# Mutating a minibinder against a response regulatory domain-containing protein

The target is a response regulatory domain-containing protein from Alphaproteobacteria.

Target sequence: MSERSGMPEVRTDMNAIRKSVILIVDDDALVRVHSNLALEDAGYEVVEATNAADALVKLKERPDIAALFTDVRMPGALNGIDLAHAVHAQRPDIAILVTSGADNGASSALPAAAQFLQKPYTKTQLSQMLQHGQTVRA

Starting binder sequence: SPLADFFKQGEKDFKRLVKGYKKEIYKADPNISEKDLAKKLDVAFKFFGQQFAVNKKEFLEKLANQ

Modelled complex:
């Protein structure tokens, strides 16, 4: 089988096990707190933003952000899909995970490498997708 | 027992969620009424209560007695 998956090489370095920095973007405080706790328990450092504009500021302030986890629907000029495209264009190294309560129609508008997680989701689903996304993109 | 441990962990995780959410609520509205706070916390029970296997009435009773 092909070495181009990169999967074993990326995941065999136990010293690379995170403190990866995840930017979570959601205007709903309850969802943000839940996501923060779930990601911290999984060993990630979390940066929070409440909208797309705030998220872009945080990305400039923290160039060590490795992944974006954003809700699709947010108030402001840019929604989560807009944010995902902007991040992908500027920082293609950032893994992108997008969540929505709406159906899979939003998933077709995402950058090709972005992953979609439909609400409601569990702590385990979130951590598994972040681990999978980082392996696939790295 | 494994079942008892499962429910203890769910309750602990939900306490952490509620504590963190209350912090955000107070940050946004430092003078929030007890009535309005209870309404916001009810959202946490409705959205996450089943996932964490907590009963709202039982949880609030335990919290009040601590």
């Amino acid at each position: 089988m092909s070495e181009r998956s990169g999967m074993p090489e990326v995941r065999t370095d136990m010293n690379a096990i995170r403190k990866s920095v995840i930017l979570i973007v959601d205007d709903d405080a309850l969802v943000r707190v839940h996501s923060n706790l779930a990601l911290e328990d999984a060993g990630y450092e979390v940066v929070e933003a409440t909208n797309a504009a705030d998220a872009l500021v945080k990305l400039k302030e923290r160039p060590d952000i490795a992944a974006l986890f954003t809700d699709v629907r947010m108030p402001g000029a840019l929604n989560g899909i807009d944010l995902a495209h902007a991040v992908h264009a500027q920082r293609p190294d950032i893994a992108i995970l997008v969540t929505s309560g709406a159906d899979n129609g939003a998933s077709s508008a995402l950058p090709a490498a972005a992953q979609f997680l439909q609400k409601p989701y569990t702590k385990t689903q979130l951590s598994q997708m972040l681990q999978h996304g980082q392996t696939v993109r790295a | 027992s494994p079942l008892a441990d499962f429910f203890k962990q769910g309750e602990k995780d939900f306490k952490r969620l509620v504590k963190g959410y209350k912090k955000e609520i107070y940050k946004a509205d430092p003078n929030i009424s007890e009535k309005d706070l209870a309404k916001k916390l009810d959202v946490a029970f409705k959205f996450f209560g089943q996932q964490f296997a907590v009963n709202k009435k039982e949880f609030l009773e335990k919290l009040a007695n601590q």

Every structure and change in binding described here is computed, not measured.

## Design 1: serine in place of Phe52

With serine at position 52, the binder is predicted to bind far worse than the starting design, our first incumbent. Phe52 rests against the target's His34, and serine is probably too small to replace that ring. The variant cannot be placed reliably on the target, so its own contacts are unknown.

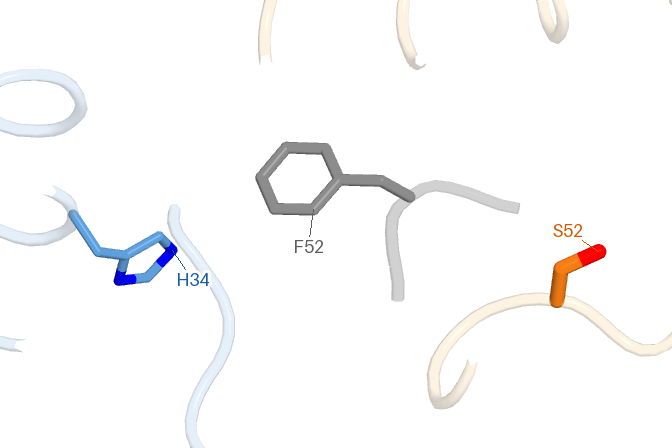
Serine (orange) in place of Phe52 (gray), overlaid on the earlier pose, with target His34 (blue). Dashes in these pictures mark polar contacts in a single prediction; a bond that most other predictions lack is treated as absent in the text.

## Design 2: tyrosine in place of Arg16

The prediction for tyrosine here is much weaker binding. Arg16 lies against target Leu37 and forms a salt bridge with target Asp41. No dependable pose emerges, but a neutral tyrosine cannot keep that charge pairing, which may explain the loss.

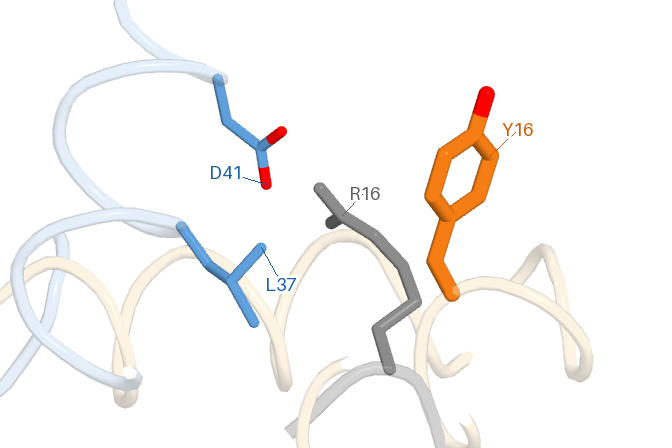
Tyrosine in place of Arg16, overlaid on the earlier pose, with target Leu37 and Asp41.

## Design 3: glutamate in place of Arg16, arginine in place of Glu24, tryptophan in place of Phe48

These mutations sharply decrease predicted affinity. The charge reversals would turn salt bridges with target Asp41 and Arg32 into repulsions, while tryptophan enlarges a ring touching target Leu30 and His34. Any of the three could be responsible.

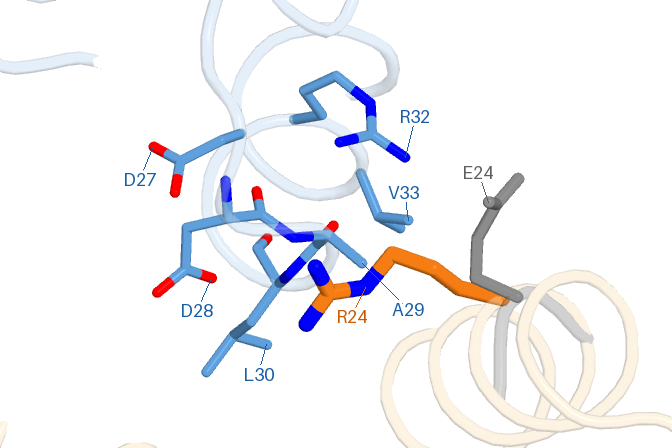
Arginine in place of Glu24, overlaid on the earlier pose, with target Ala29, Arg32 and their neighbours.

## Design 4: tyrosine in place of Ala44, histidines in place of Gln51 and Phe52

Carrying these mutations, the binder is expected to be far weaker than the incumbent. Ala44 sits against target Leu30, while Gln51 hydrogen-bonds to target His34 and Phe52 leans on it. With both patches altered and no trustworthy pose, the cause stays open.

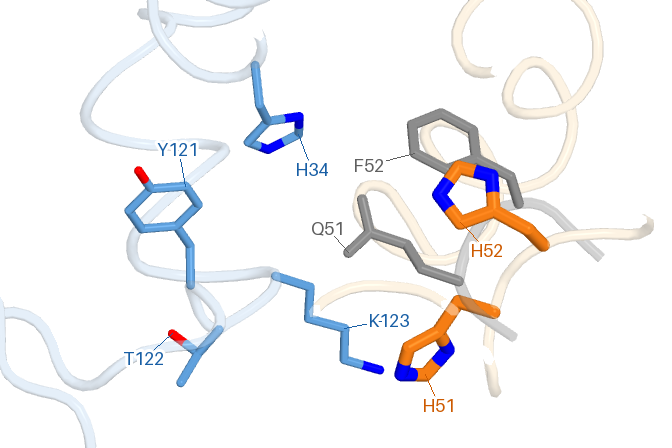
Histidines in place of Gln51 and Phe52, with target His34, Tyr121, Thr122 and Lys123.

## Design 5: leucine in place of Ala44

Leucine here falls far short of the incumbent in predicted binding. A larger hydrophobic group might seem a natural partner for target Leu30, yet the binder finds no convincing position. Perhaps alanine already fills the available space.

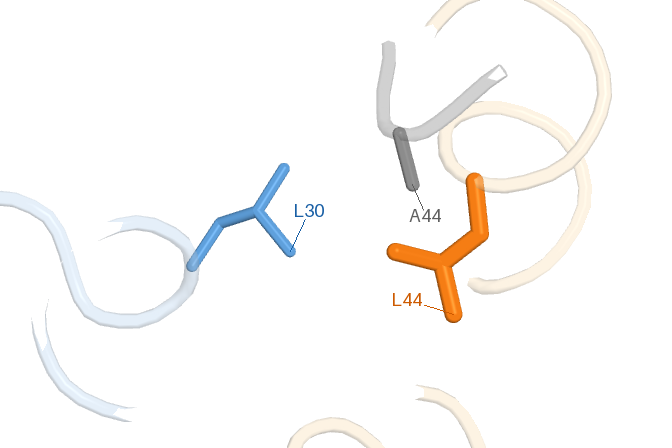
Leucine in place of Ala44, with target Leu30.

## Design 6: valine in place of Leu17

Relative to the incumbent, the valine variant is predicted to bind far better. Leu17 touches target Leu30, Val33 and His34, whereas valine keeps only His34. Elsewhere, binder Phe47 gains target Leu30 and Val31, and binder Asp13 forms a salt bridge with target Lys123. Binder Phe48 and Phe52 release target Leu30 and His34, respectively. Valine may let the helices settle differently against the target. This design becomes the incumbent.

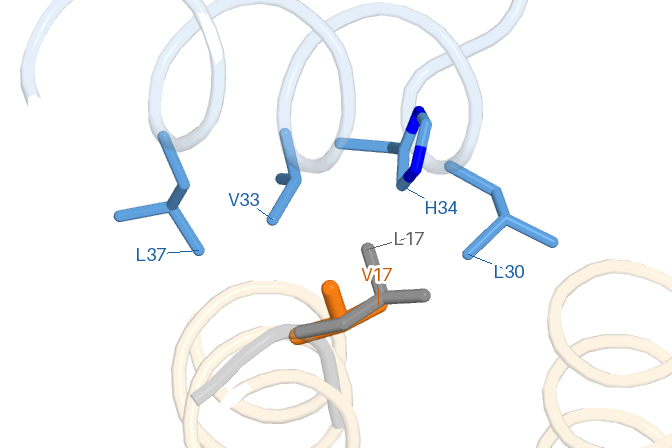
Valine in place of Leu17, with target Leu30, Val33, His34 and Leu37.

## Design 7: histidine in place of Tyr21, leucine in place of Val43, tryptophan in place of Asn55

With these three present, modelled binding is far worse. Tyr21 covers target Ala29 and Leu30, Val43 grazes that leucine, and Asn55 hydrogen-bonds to the backbone of target Lys123. The new pose is uncertain, but reduced hydrophobic cover or crowding could contribute.

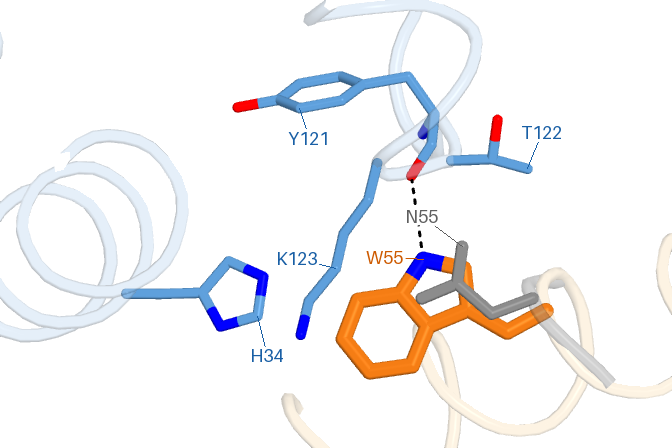
Tryptophan in place of Asn55, with target His34, Tyr121, Thr122 and Lys123.

## Design 8: phenylalanine in place of Gln51

For phenylalanine alone, the forecast is much worse binding. In the incumbent, Gln51 lies against target His34. The variant yields no reliable arrangement, so contacts cannot tell us why trading an amide for a ring costs so much.

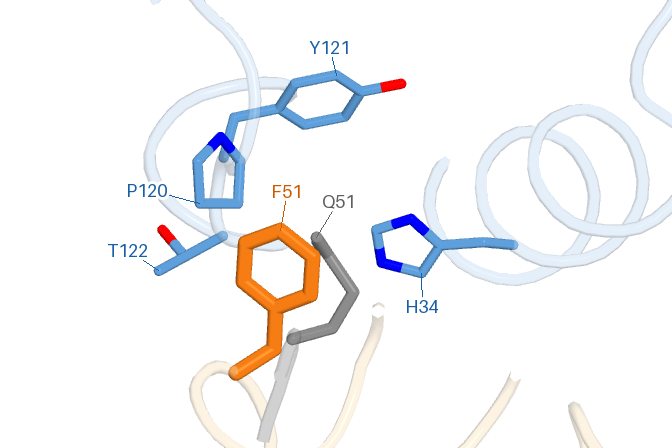
Phenylalanine in place of Gln51, with target His34, Pro120, Tyr121 and Thr122.

## Design 9: alanine in place of Val17

This mutation decreases computed affinity. Alanine loses valine's contact with target His34 and only brushes target Val33 and Leu37. Binder Phe48 replaces Ala44 against target Leu30, and binder Lys62 loses its hydrogen bond to target Thr124. Alanine is probably too short to support the incumbent's arrangement, and valine stays.

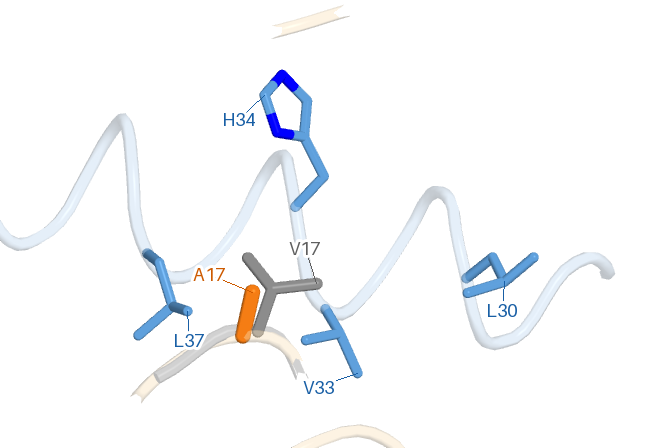
Alanine in place of Val17, with target Leu30, Val33, His34 and Leu37.

## Design 10: valine in place of Gly20, tryptophan in place of Glu24, phenylalanine in place of Ala44

Carrying this set, the binder is predicted to be much weaker than the incumbent. Gly20 skims target Val33, Glu24 meets target Ala29, and Ala44 meets target Leu30. Every replacement adds bulk, so crowding is plausible, although no settled pose confirms it.

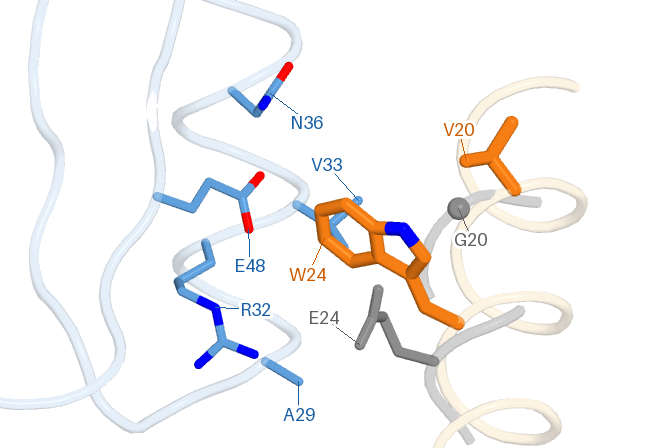
Tryptophan in place of Glu24 and valine in place of Gly20, overlaid on the earlier pose, with target Ala29, Arg32 and Val33.

## Design 11: methionine in place of Val17, tyrosine in place of Gly20, glutamate in place of Asn55

This combination roughly matches the incumbent in predicted binding. Met17 keeps target His34 and adds Val33 and Leu37. Tyr20 hydrogen-bonds to target Asn36 and Glu48, and Glu55 preserves the backbone bond to target Lys123. However, binder Glu24, Val54 and Glu58 lose contacts with target Ala29, Thr122 and Thr124, respectively. Gains and losses may cancel, and the incumbent stays.

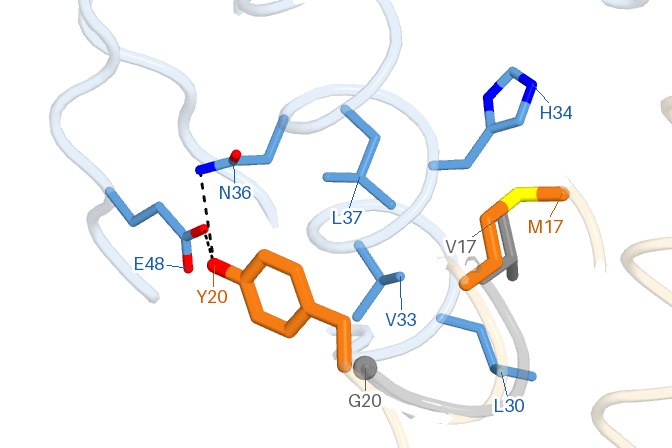
Methionine in place of Val17 and tyrosine in place of Gly20, with target Val33, His34, Asn36, Leu37 and Glu48.

## Design 12: lysine in place of Arg16, tyrosine in place of Phe47, glutamate in place of Gln51

Compared with the incumbent, this design is expected to bind far worse. Lysine keeps the charge that pairs with target Asp41 but changes its geometry. Phe47 and Gln51 both touch target His34, so their replacements would bring a hydroxyl and a negative charge nearby. These effects cannot be separated here.

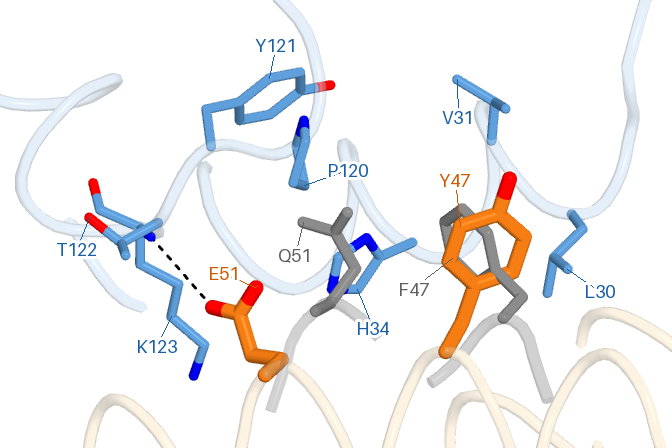
Tyrosine in place of Phe47 and glutamate in place of Gln51, with target Leu30, Val31, His34 and Pro120 through Lys123.

## Design 13: leucine in place of Ala44, arginines in place of Phe47 and Gln50

With these mutations, predicted binding is again far worse. Leu44 is already costly alone in design 5, and arginine seems ill suited to the hydrophobic target residues Leu30 and Val31 beneath Phe47. Gln50 has no consistent contact to lose. The variant's pose is unresolved.

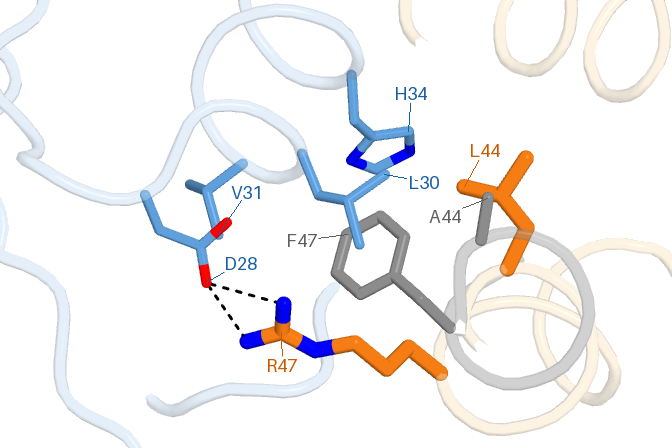
Arginine in place of Phe47 and leucine in place of Ala44, with target Asp28, Leu30, Val31 and His34.

## Design 14: glutamate in place of Phe7, tyrosine in place of Phe47, phenylalanine in place of Gln51

The prediction for this trio is better binding, making it the incumbent. Tyr47 retains target Leu30, Val31 and His34 and adds a hydrogen bond to that histidine. Phe51 keeps His34 and reaches the target's loop at Lys119, Pro120 and Tyr121, while binder Gln50 also meets Pro120. Position 7 makes no stable target contact before or after.

Recall that Phe51 fares badly alone, as does Tyr47 with other partners. The two rings may cooperate around target His34, but an indirect contribution from Glu7 cannot be excluded.

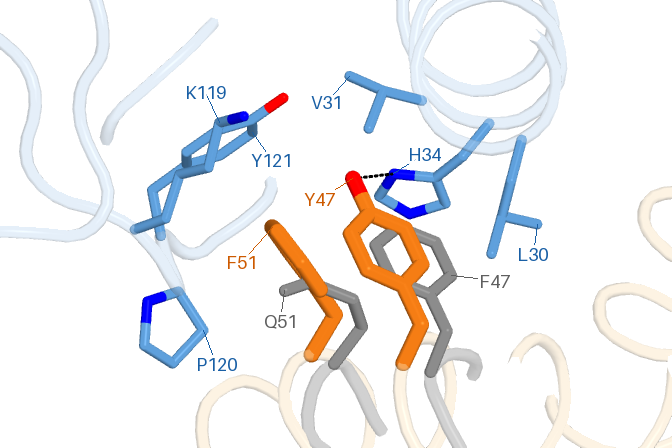
Tyrosine in place of Phe47 and phenylalanine in place of Gln51, with target Leu30, Val31, His34 and Lys119 through Tyr121.

## Design 15: alanine in place of Val17, asparagine in place of Gly20, methionine in place of Gln50

Together these greatly decrease modelled affinity. Asn20 settles against target Val33, and Met50 keeps target Pro120. As in design 9, Ala17 gives up target His34 and binder Ala44 leaves target Leu30. That probably contributes, though the contacts do not explain why this drop is larger.

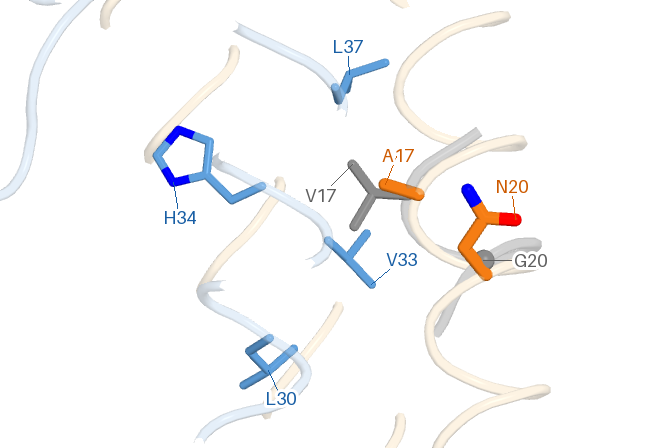
Alanine in place of Val17 and asparagine in place of Gly20, with target Leu30, Val33, His34 and Leu37.

## Design 16: phenylalanine in place of Glu24, serine in place of Asn55, tyrosine in place of Glu58

Carrying these, the binder is predicted to bind about as well as the incumbent, which stays. Phe24 keeps target Ala29 and trades the salt bridge with target Arg32 for contact with Val33. Binder positions 55, 58 and 62 lose hydrogen bonds to target Thr122 through Thr124. Added hydrophobic contact may offset those polar losses.

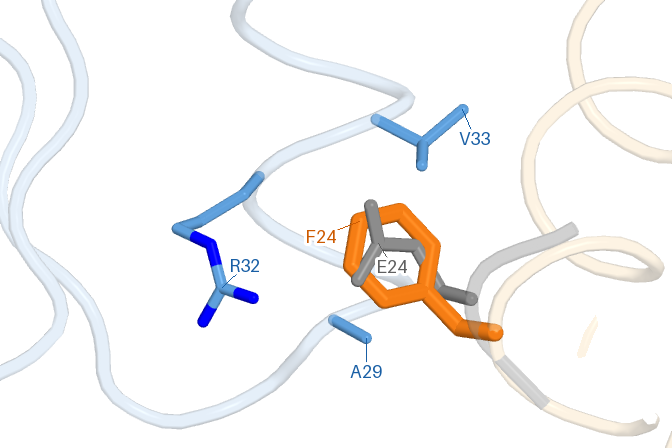
Phenylalanine in place of Glu24, with target Ala29, Arg32 and Val33.

## What this target wants from a binder

Design 14 is the best overall, predicted to bind far better than the start. It carries Glu7, Val17, Tyr47 and Phe51.

Final binder sequence: SPLADFEKQGEKDFKRVVKGYKKEIYKADPNISEKDLAKKLDVAFKYFGQFFAVNKKEFLEKLANQ

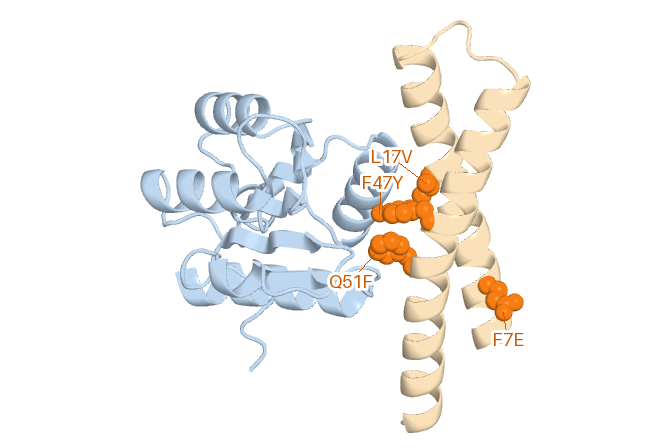
The final complex, with the target pale blue, the binder pale orange and side chains that differ from the start as orange spheres.

The predictions favor a close fit around the target's Leu30, Val31 and His34. On the binder, that means a compact valine at 17, a small alanine at 44, and aromatic rings at 21 and 47. Phenylalanine at 51 extends the interface onto the target's loop, but is favored here only alongside Tyr47 and Glu7.

Around this core, they favor keeping binder Arg16 opposite target Asp41, and the best design also pairs binder Asp13 with target Lys123. The polar residues at binder positions 24, 55 and 58 appear more negotiable, at least when changed together.

The predictions argue against bulk at 44, alanine at 17, tyrosine at 16 and, in the starting design, serine at 52. Combinations that reverse salt-bridge charges or put arginine over the hydrophobic patch also fare poorly.